# Reading a nanobody interface with a Kocuria DUF4333 protein

The target is a DUF4333 domain-containing protein from Kocuria.

Target sequence: MVGAALGAALLTGAWAGPAHADGNGRADVVHGTTVHLKDAPMDRVTKKLADLCGGRASSYAAKARKADSTGKIVIVCTRDGETVYVRP

Starting nanobody, numbered sequentially along the chain: EVQLVESGGGLVQPGGSLTLSCAASGFTFSDATMAWYRQAPGKKRELVAGVLNDGITDYMDSVKGRFTISRDNAKNSVYLQMNSLRAEDTAVYYCAAFLLNDRADTYEYWGQGTLVTVSS

Computed backbone of the complex, before any changes:
């Protein structure tokens, strides 16, 4: 053993972990009353937001993470007079 | 019952300023995401600015640098400071609240609106 490697690897357990982990990395995307994505992973959420609101999926990552981490609705844009938002 | 009551609209010249206020009641204000929307005649309503319960804000591109949304949870109020007003800012402005209910469904609440006219 091989425990020497375990000891060194476990000392990387000084790794603090995420500073805060409130959500499950999943969310809904809603436009008006229509749920476009239900309980979807962040990469699908950001792509759908780009599809609905325009621009690049990477531009929506912070908003998607904010909804997940806070447990609150994050408004993203308006499409055809109706709100597009992320629902945790 | 939920109420959102807007005030502060009026007639102003281009380049002028107005502050809109929205007084809220009937829900836990600090849990809500608050927003201002506007609707000009013949147009669909559009999001102007939003503020999360923790104070994080966002704005539509055309108002960035000119408008500031803020909230005062102690007064159950949200504000929109509008500076450097332009004719295209003419619209009815609506206060809105977005909340999750106890079943994690969304409730949307809307005020009756306050008219802002930007004209020389």
């Amino acid at each position: 053993m091989v425990g020497a490697a375990l000891g060194a690897a476990l000392l990387t357990g000084a790794w603090a972990g995420p500073a805060h982990a409130d959500g499950n990395g999943r969310a809904d995307v809603v436009h008006g009353t229509t749920v476009h994505l239900k309980d979807a992973p962040m990469d699908r959420v950001t792509k759908k937001l780009a599809d609905l609101c325009g621009g690049r999926a990477s531009s929506y990552a912070a908003k998607a993470r904010k909804a997940d981490s806070t447990g609150k609705i994050v408004i993203v844009c308006t499409r055809d007079g109706e709100t597009v938002y992320v629902r945790p | 019952e939920v109420q959102l009551v807007e005030s502060g609209g009026g007639l102003v010249q281009p380049g002028g300023s107005l502050t809109l206020s929205c007084a809220a009641s009937g829900f836990t204000f600090s849990d809500a995401t608050m927003a201002w929307y506007r609707q000009a005649p013949g147009k669909k309503r559009e999001l102007v600015a939003g503020v999360l319960n923790d104070g994080i804000t966002d704005y539509m591109d055309s108002v960035k640098g000119r408008f500031t949304i803020s909230r005062d949870n102690a007064k159950n109020s949200v504000y929109l400071q509008m500076n450097s007003l332009r004719a295209e800012d003419t619209a009815v402005y609506y206060c809105a609240a977005f909340l999750l209910n106890d079943r994690a469904d969304t409730y949307e609440y809307w005020g009756q609106g306050t008219l802002v006219t930007v004209s020389s």

Every structure and binding outcome here comes from computation rather than experiment.

## CDR3 and CDR1 around target Lys72 and Ile73

The first design makes p.Phe98Trp in CDR3, where phenylalanine rests against target Ile73, Ile75 and Thr83. Against the template, meaning the best design so far, predicted binding favors the template. The variant has no reliable placement; perhaps the larger indole does not fit.

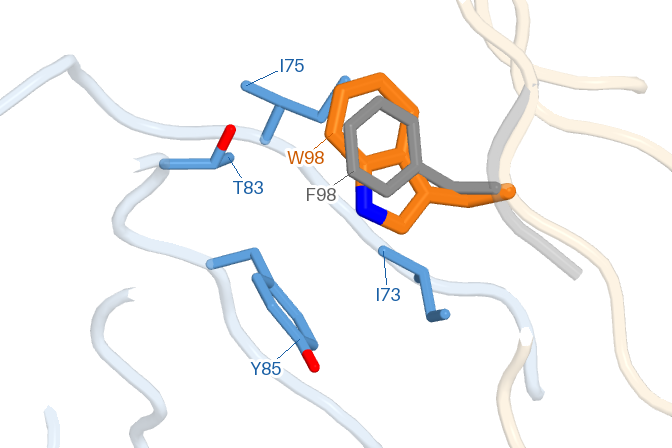
The p.Phe98Trp variant overlaid on the template pose, with the old side chain gray, the new orange, and target Ile73, Ile75, Thr83 and Tyr85 blue. Each close-up shows one of several predicted models, with close polar atoms joined by dashes; a bond that most other predictions lack is treated as absent in the text.

In CDR1, p.Asp31Glu lengthens an acid that forms a salt bridge with target Lys72. With this edit, recognition is expected to deteriorate. No convincing complex emerges, and since the charge is retained, the carboxylate's reach probably matters.

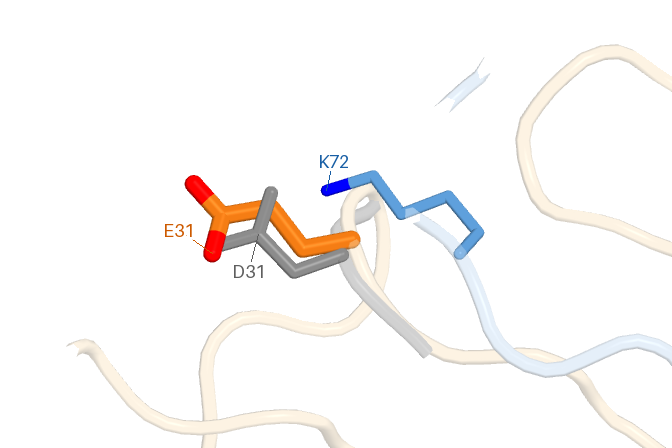
The p.Asp31Glu edit on the template pose, beside target Lys72.

Binder Thr106 lies against target Ile73 and Tyr85 and hydrogen-bonds to Tyr85 and Arg87. The p.Thr106Trp variant is predicted to bind far worse. Its contacts are uncertain, but added bulk and the missing hydroxyl could both contribute.

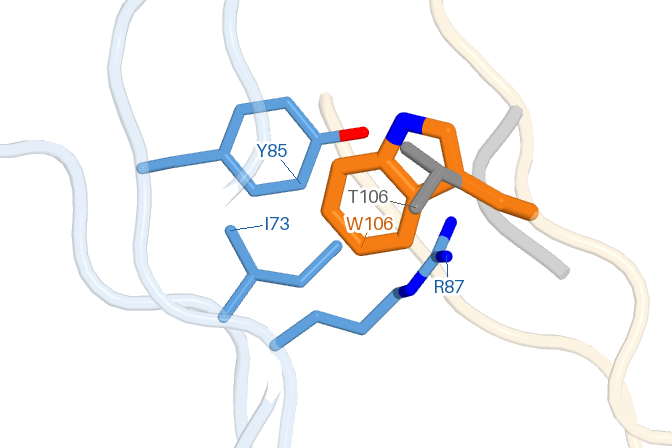
An overlay of p.Thr106Trp near target Ile73, Tyr85 and Arg87.

Nearby, p.Leu100Tyr replaces a leucine nestled against target Ile73, Arg87 and Pro88. The computed consequence is weakened binding. The variant cannot be placed with confidence; a long, rigid ring may suit this patch less than a branched aliphatic chain.

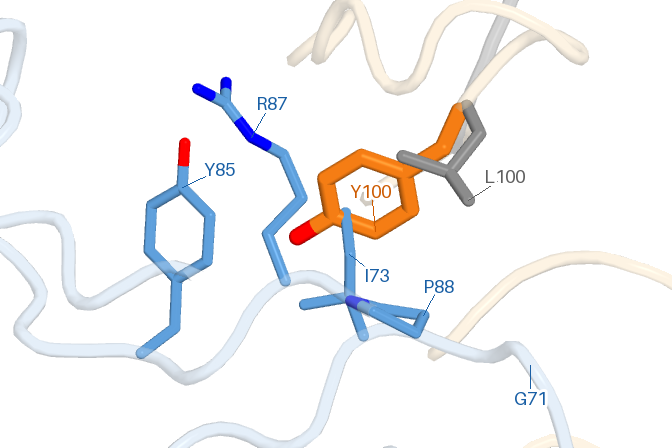
An overlay of p.Leu100Tyr among target Gly71, Ile73, Tyr85, Arg87 and Pro88.

## The target helix at Lys66 and strand at Ile75

In CDR2, p.Asp54Gly removes the side chain that pairs with target Lys66. The template has a large advantage in predicted binding. The variant's orientation is unresolved, plausibly because glycine gives up the salt bridge and loosens the loop.

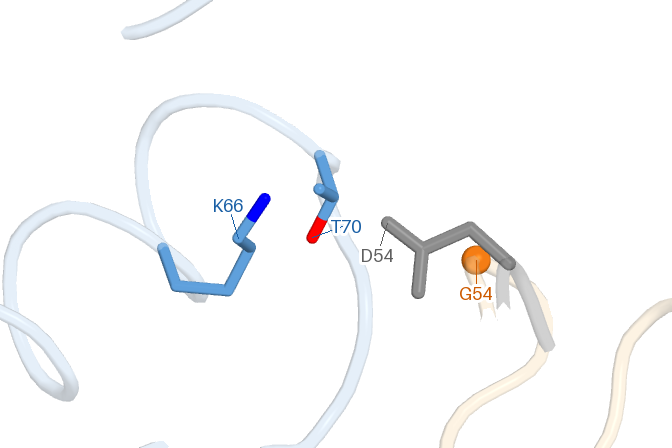
The p.Asp54Gly edit on the template pose, with target Lys66 and Thr70.

Binder Ala35, in CDR1, only grazes target Ile75. Should p.Ala35Asn be made, modelled recognition deteriorates sharply. There is no dependable structure to inspect, but a larger, polar amide may be unwelcome beside that hydrophobic side chain.

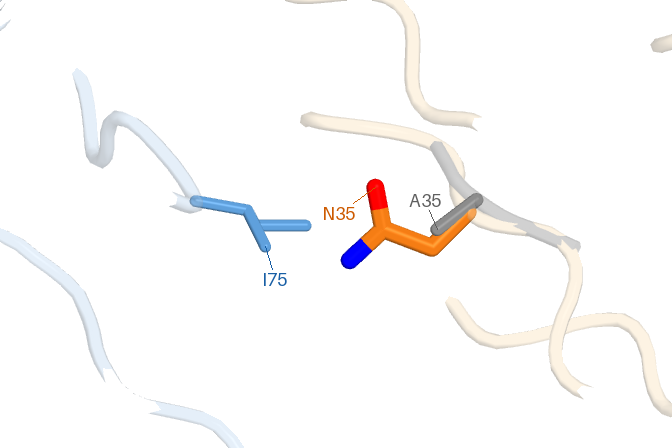
An overlay of p.Ala35Asn beside target Ile75.

Back in CDR2, p.Ile56Val trims one carbon from a residue that brushes target Lys66. This variant is predicted to bind far better and becomes the template. Valine also touches that lysine only lightly, so the contacts do not explain the gain.

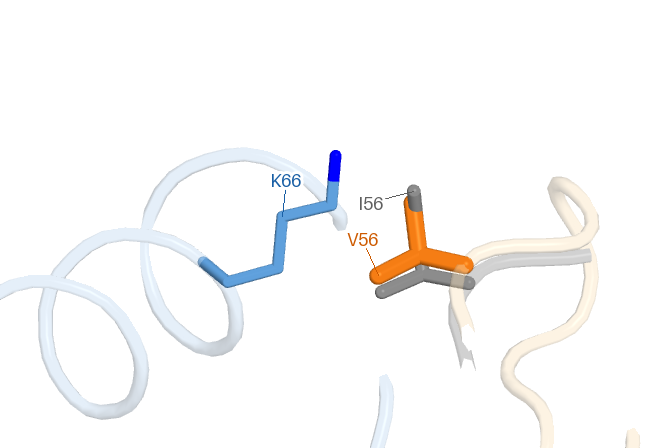
The p.Ile56Val edit beside target Lys66.

With binder Val56 in place, p.Phe98Trp again enlarges the ring lying on target Ile73, Ile75 and Thr83. The result is greatly weakened predicted binding. No trustworthy arrangement appears, and crowding remains a reasonable explanation.

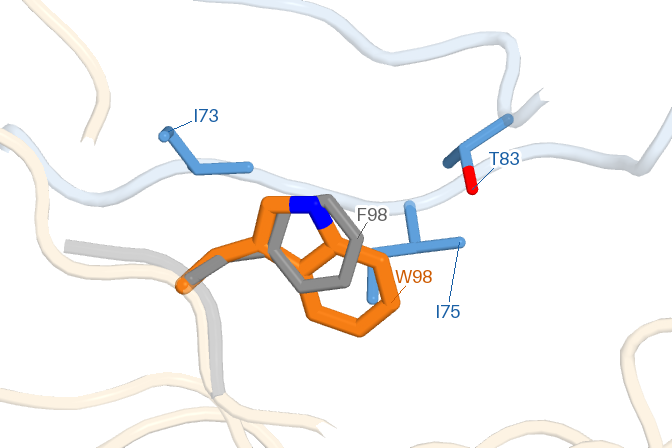
The p.Phe98Trp edit on the template pose, with target Ile73, Ile75 and Thr83.

## CDR3 and the target's Lys72 loop

The edit p.Asn101Asp puts a negative charge at a CDR3 position with no persistent target contact. In predicted binding, the advantage goes to the variant, which becomes the template. The aspartate makes no lasting contact either, although binder Asp58 regains the packing against target Lys63 seen at the start. The effect may be indirect, through loop shape or attraction to this lysine-rich site.

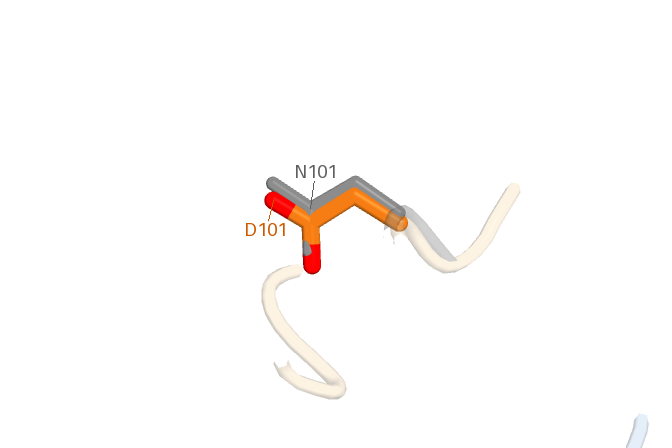
The p.Asn101Asp edit, with no target residue near enough to draw.

Next, p.Asp31Thr puts a neutral side chain in place of the salt-bridge partner of target Lys72. If it is made, recognition is expected to fall steeply. The complex is poorly defined. Taken with the glutamate variant, this suggests that both charge and length matter here.

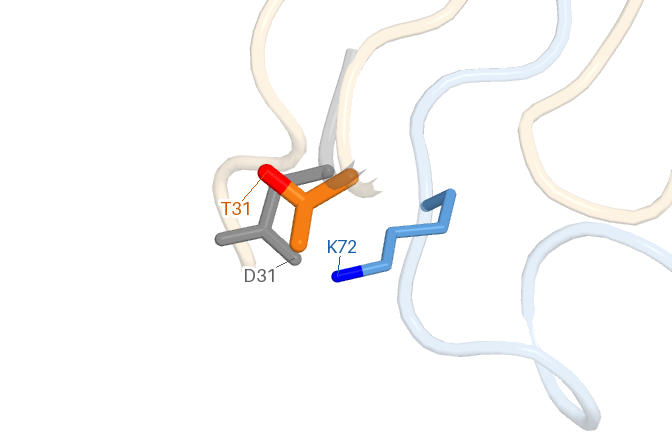
An overlay of p.Asp31Thr beside target Lys72.

In the current template, binder Phe98 contacts target Tyr85 as well as Ile73, Ile75 and Thr83. Here the p.Phe98Trp variant is computed to bind far worse. It again lacks a credible placement, so the apparent size limit holds across these backgrounds.

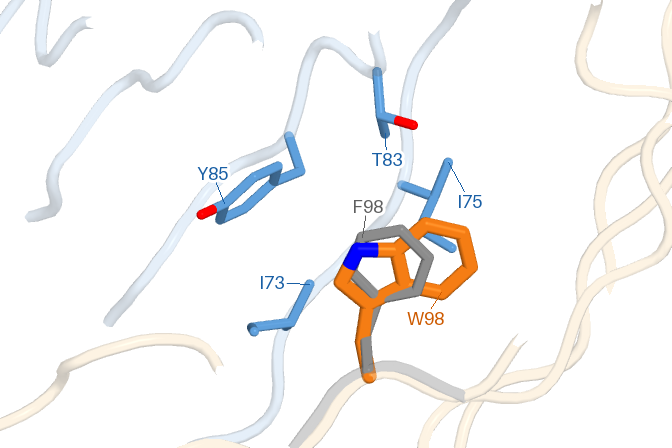
An overlay of p.Phe98Trp among target Ile73, Ile75, Thr83 and Tyr85.

With p.Thr106Val, a methyl replaces the hydroxyl of a residue that touches target Ile73 and Tyr85 and hydrogen-bonds to Tyr85 and Arg87. The predicted consequence is much weaker binding. Valine still sits against all these residues, but the hydrogen bonds are gone. Because the shape hardly changes, those bonds are probably what makes threonine valuable.

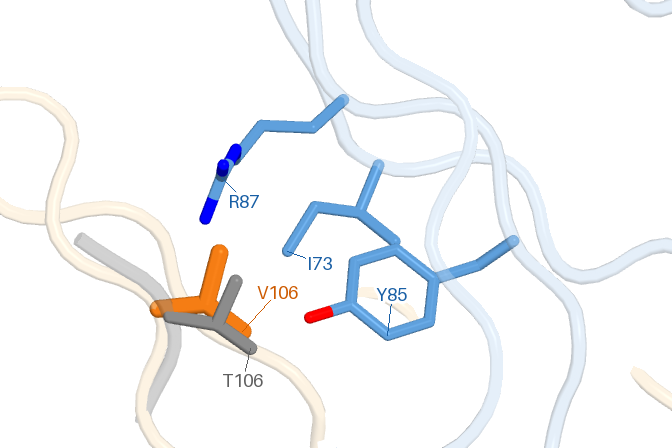
The p.Thr106Val edit with target Ile73, Tyr85 and Arg87.

The edit p.Leu100Asp introduces an acid where leucine meets target Ile73, Arg87 and Pro88. Modelled binding favors the template by a wide margin. No clear binding mode emerges; any attraction to the arginine seems unable to repay the lost hydrophobic surface.

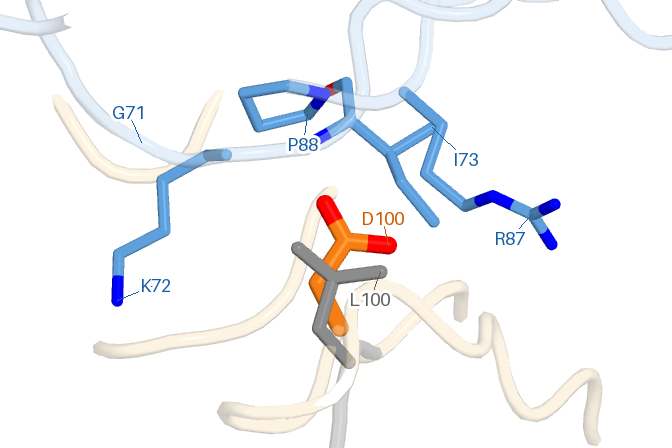
An overlay of p.Leu100Asp near target Gly71, Lys72, Ile73, Arg87 and Pro88.

## CDR2 and CDR1 along the helix and strand

Binder Asp58 leans on target Lys63 and forms a salt bridge with it. Should p.Asp58Tyr be made, predicted recognition deteriorates severely. The new contacts cannot be assigned, but trading a complementary charge for a bulky ring is the likely cost.

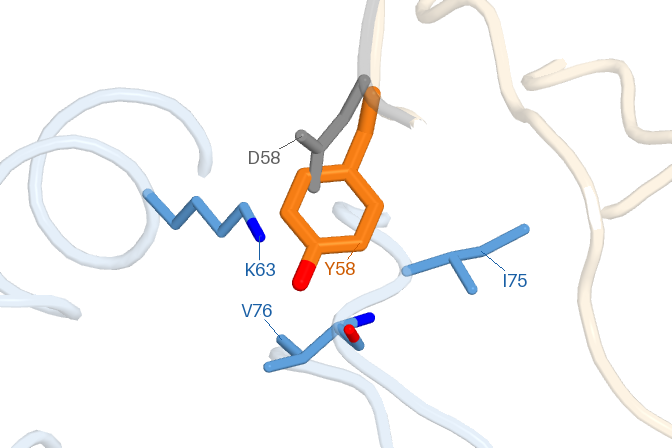
The p.Asp58Tyr edit on the template pose, with target Lys63, Ile75 and Val76.

In CDR1, Thr33 hydrogen-bonds to the backbone of target Ile73 and rests on Ile75. The p.Thr33Asp variant is expected to bind far worse. Its position on the target is uncertain. Aspartate lacks threonine's methyl and donor hydroxyl, and may bury a charge without a partner.

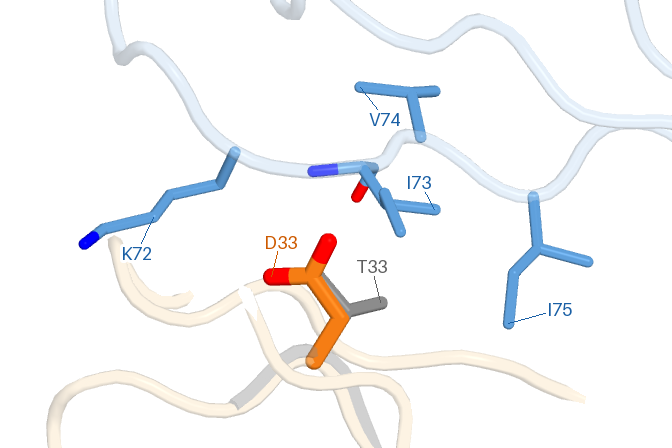
An overlay of p.Thr33Asp along target Lys72, Ile73, Val74 and Ile75.

In CDR2, p.Leu52Tyr replaces a leucine lying against target Lys66 and Val74. The consequence is much weaker computed binding. Tyrosine keeps those partners and adds a hydrogen bond to the backbone of target Ile75, but the nanobody shifts and its Asp58 loses packing against target Lys63. Accommodating the ring apparently costs more than the new bond returns.

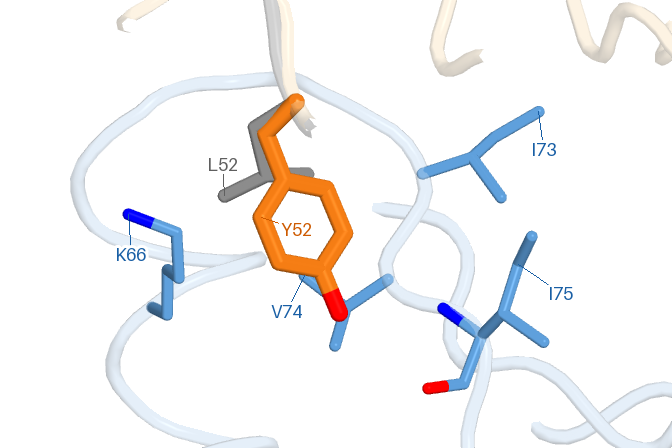
The p.Leu52Tyr edit with the earlier binder laid onto the new pose, near target Lys66, Ile73, Val74 and Ile75.

The edit p.Leu52His offers a smaller, polar ring in place of the same leucine on target Lys66 and Val74. The template is far ahead in predicted binding. Histidine contacts target Lys66, Thr70 and Lys72 but leaves Val74, suggesting that leucine's hydrophobic fit is hard to replace.

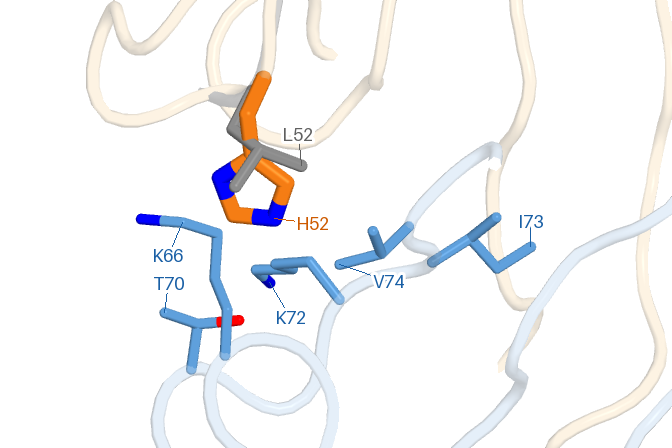
The p.Leu52His edit among target Lys66, Thr70, Lys72, Ile73 and Val74.

## The CDR3 rim near target Arg87

The edit p.Ala104Gly removes the methyl from a residue that just skims target Arg87. With this change, recognition is predicted to improve, and the edit is kept. Glycine's contact is equally marginal, so direct interactions offer no explanation; extra backbone freedom may help CDR3 settle.

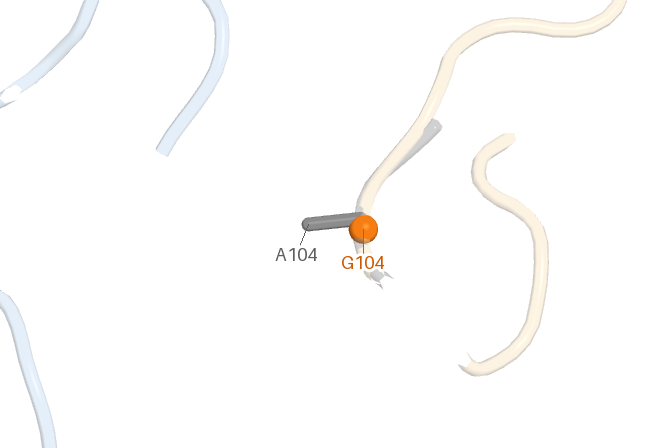
The p.Ala104Gly edit, with no target residue close enough to show.

## The whole interface

The best design overall carries p.Ile56Val/p.Asn101Asp/p.Ala104Gly. It is predicted to bind far better than the start, and its interface is modelled with confidence, with binder Val56 now seated against target Lys66.

Final sequence: EVQLVESGGGLVQPGGSLTLSCAASGFTFSDATMAWYRQAPGKKRELVAGVLNDGVTDYMDSVKGRFTISRDNAKNSVYLQMNSLRAEDTAVYYCAAFLLDDRGDTYEYWGQGTLVTVSS

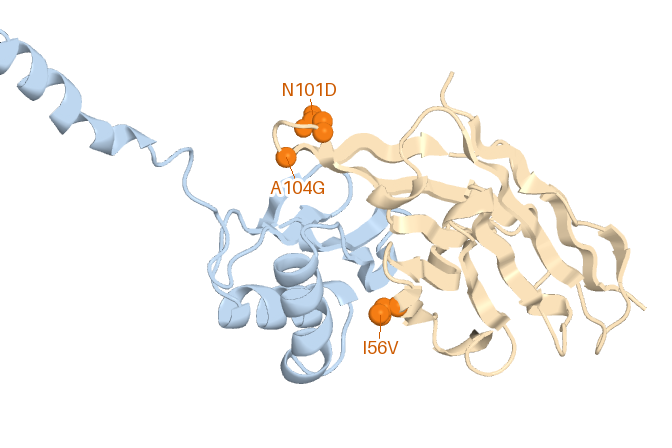
The final complex, with the target pale blue, the binder pale orange and the side chains that differ from the start as orange spheres.

The predictions favor a binder that meets this target's lysines with acids: Asp31 for target Lys72, Asp54 for Lys66 and Asp58 for Lys63. They also favor closely fitted hydrophobic side chains, with binder Phe98 over target Ile73 and Ile75, Leu100 against Ile73, Arg87 and Pro88, and Leu52 against Lys66 and Val74. Binder positions 33 and 106 appear to need threonine's combination of compact packing and hydrogen bonding. Framework Tyr37, Lys44 and Leu47 extend the modelled interface, though no edit tests them.

The changes to avoid, by these predictions, are larger rings at the packed positions, removal of the paired acids or the Thr106 hydroxyl, a longer acid at binder position 31, and added polarity at 33, 35, 52 or 100. What they favor is an intact core with modest changes at the binder's rim: valine at 56, aspartate at 101 and glycine at 104.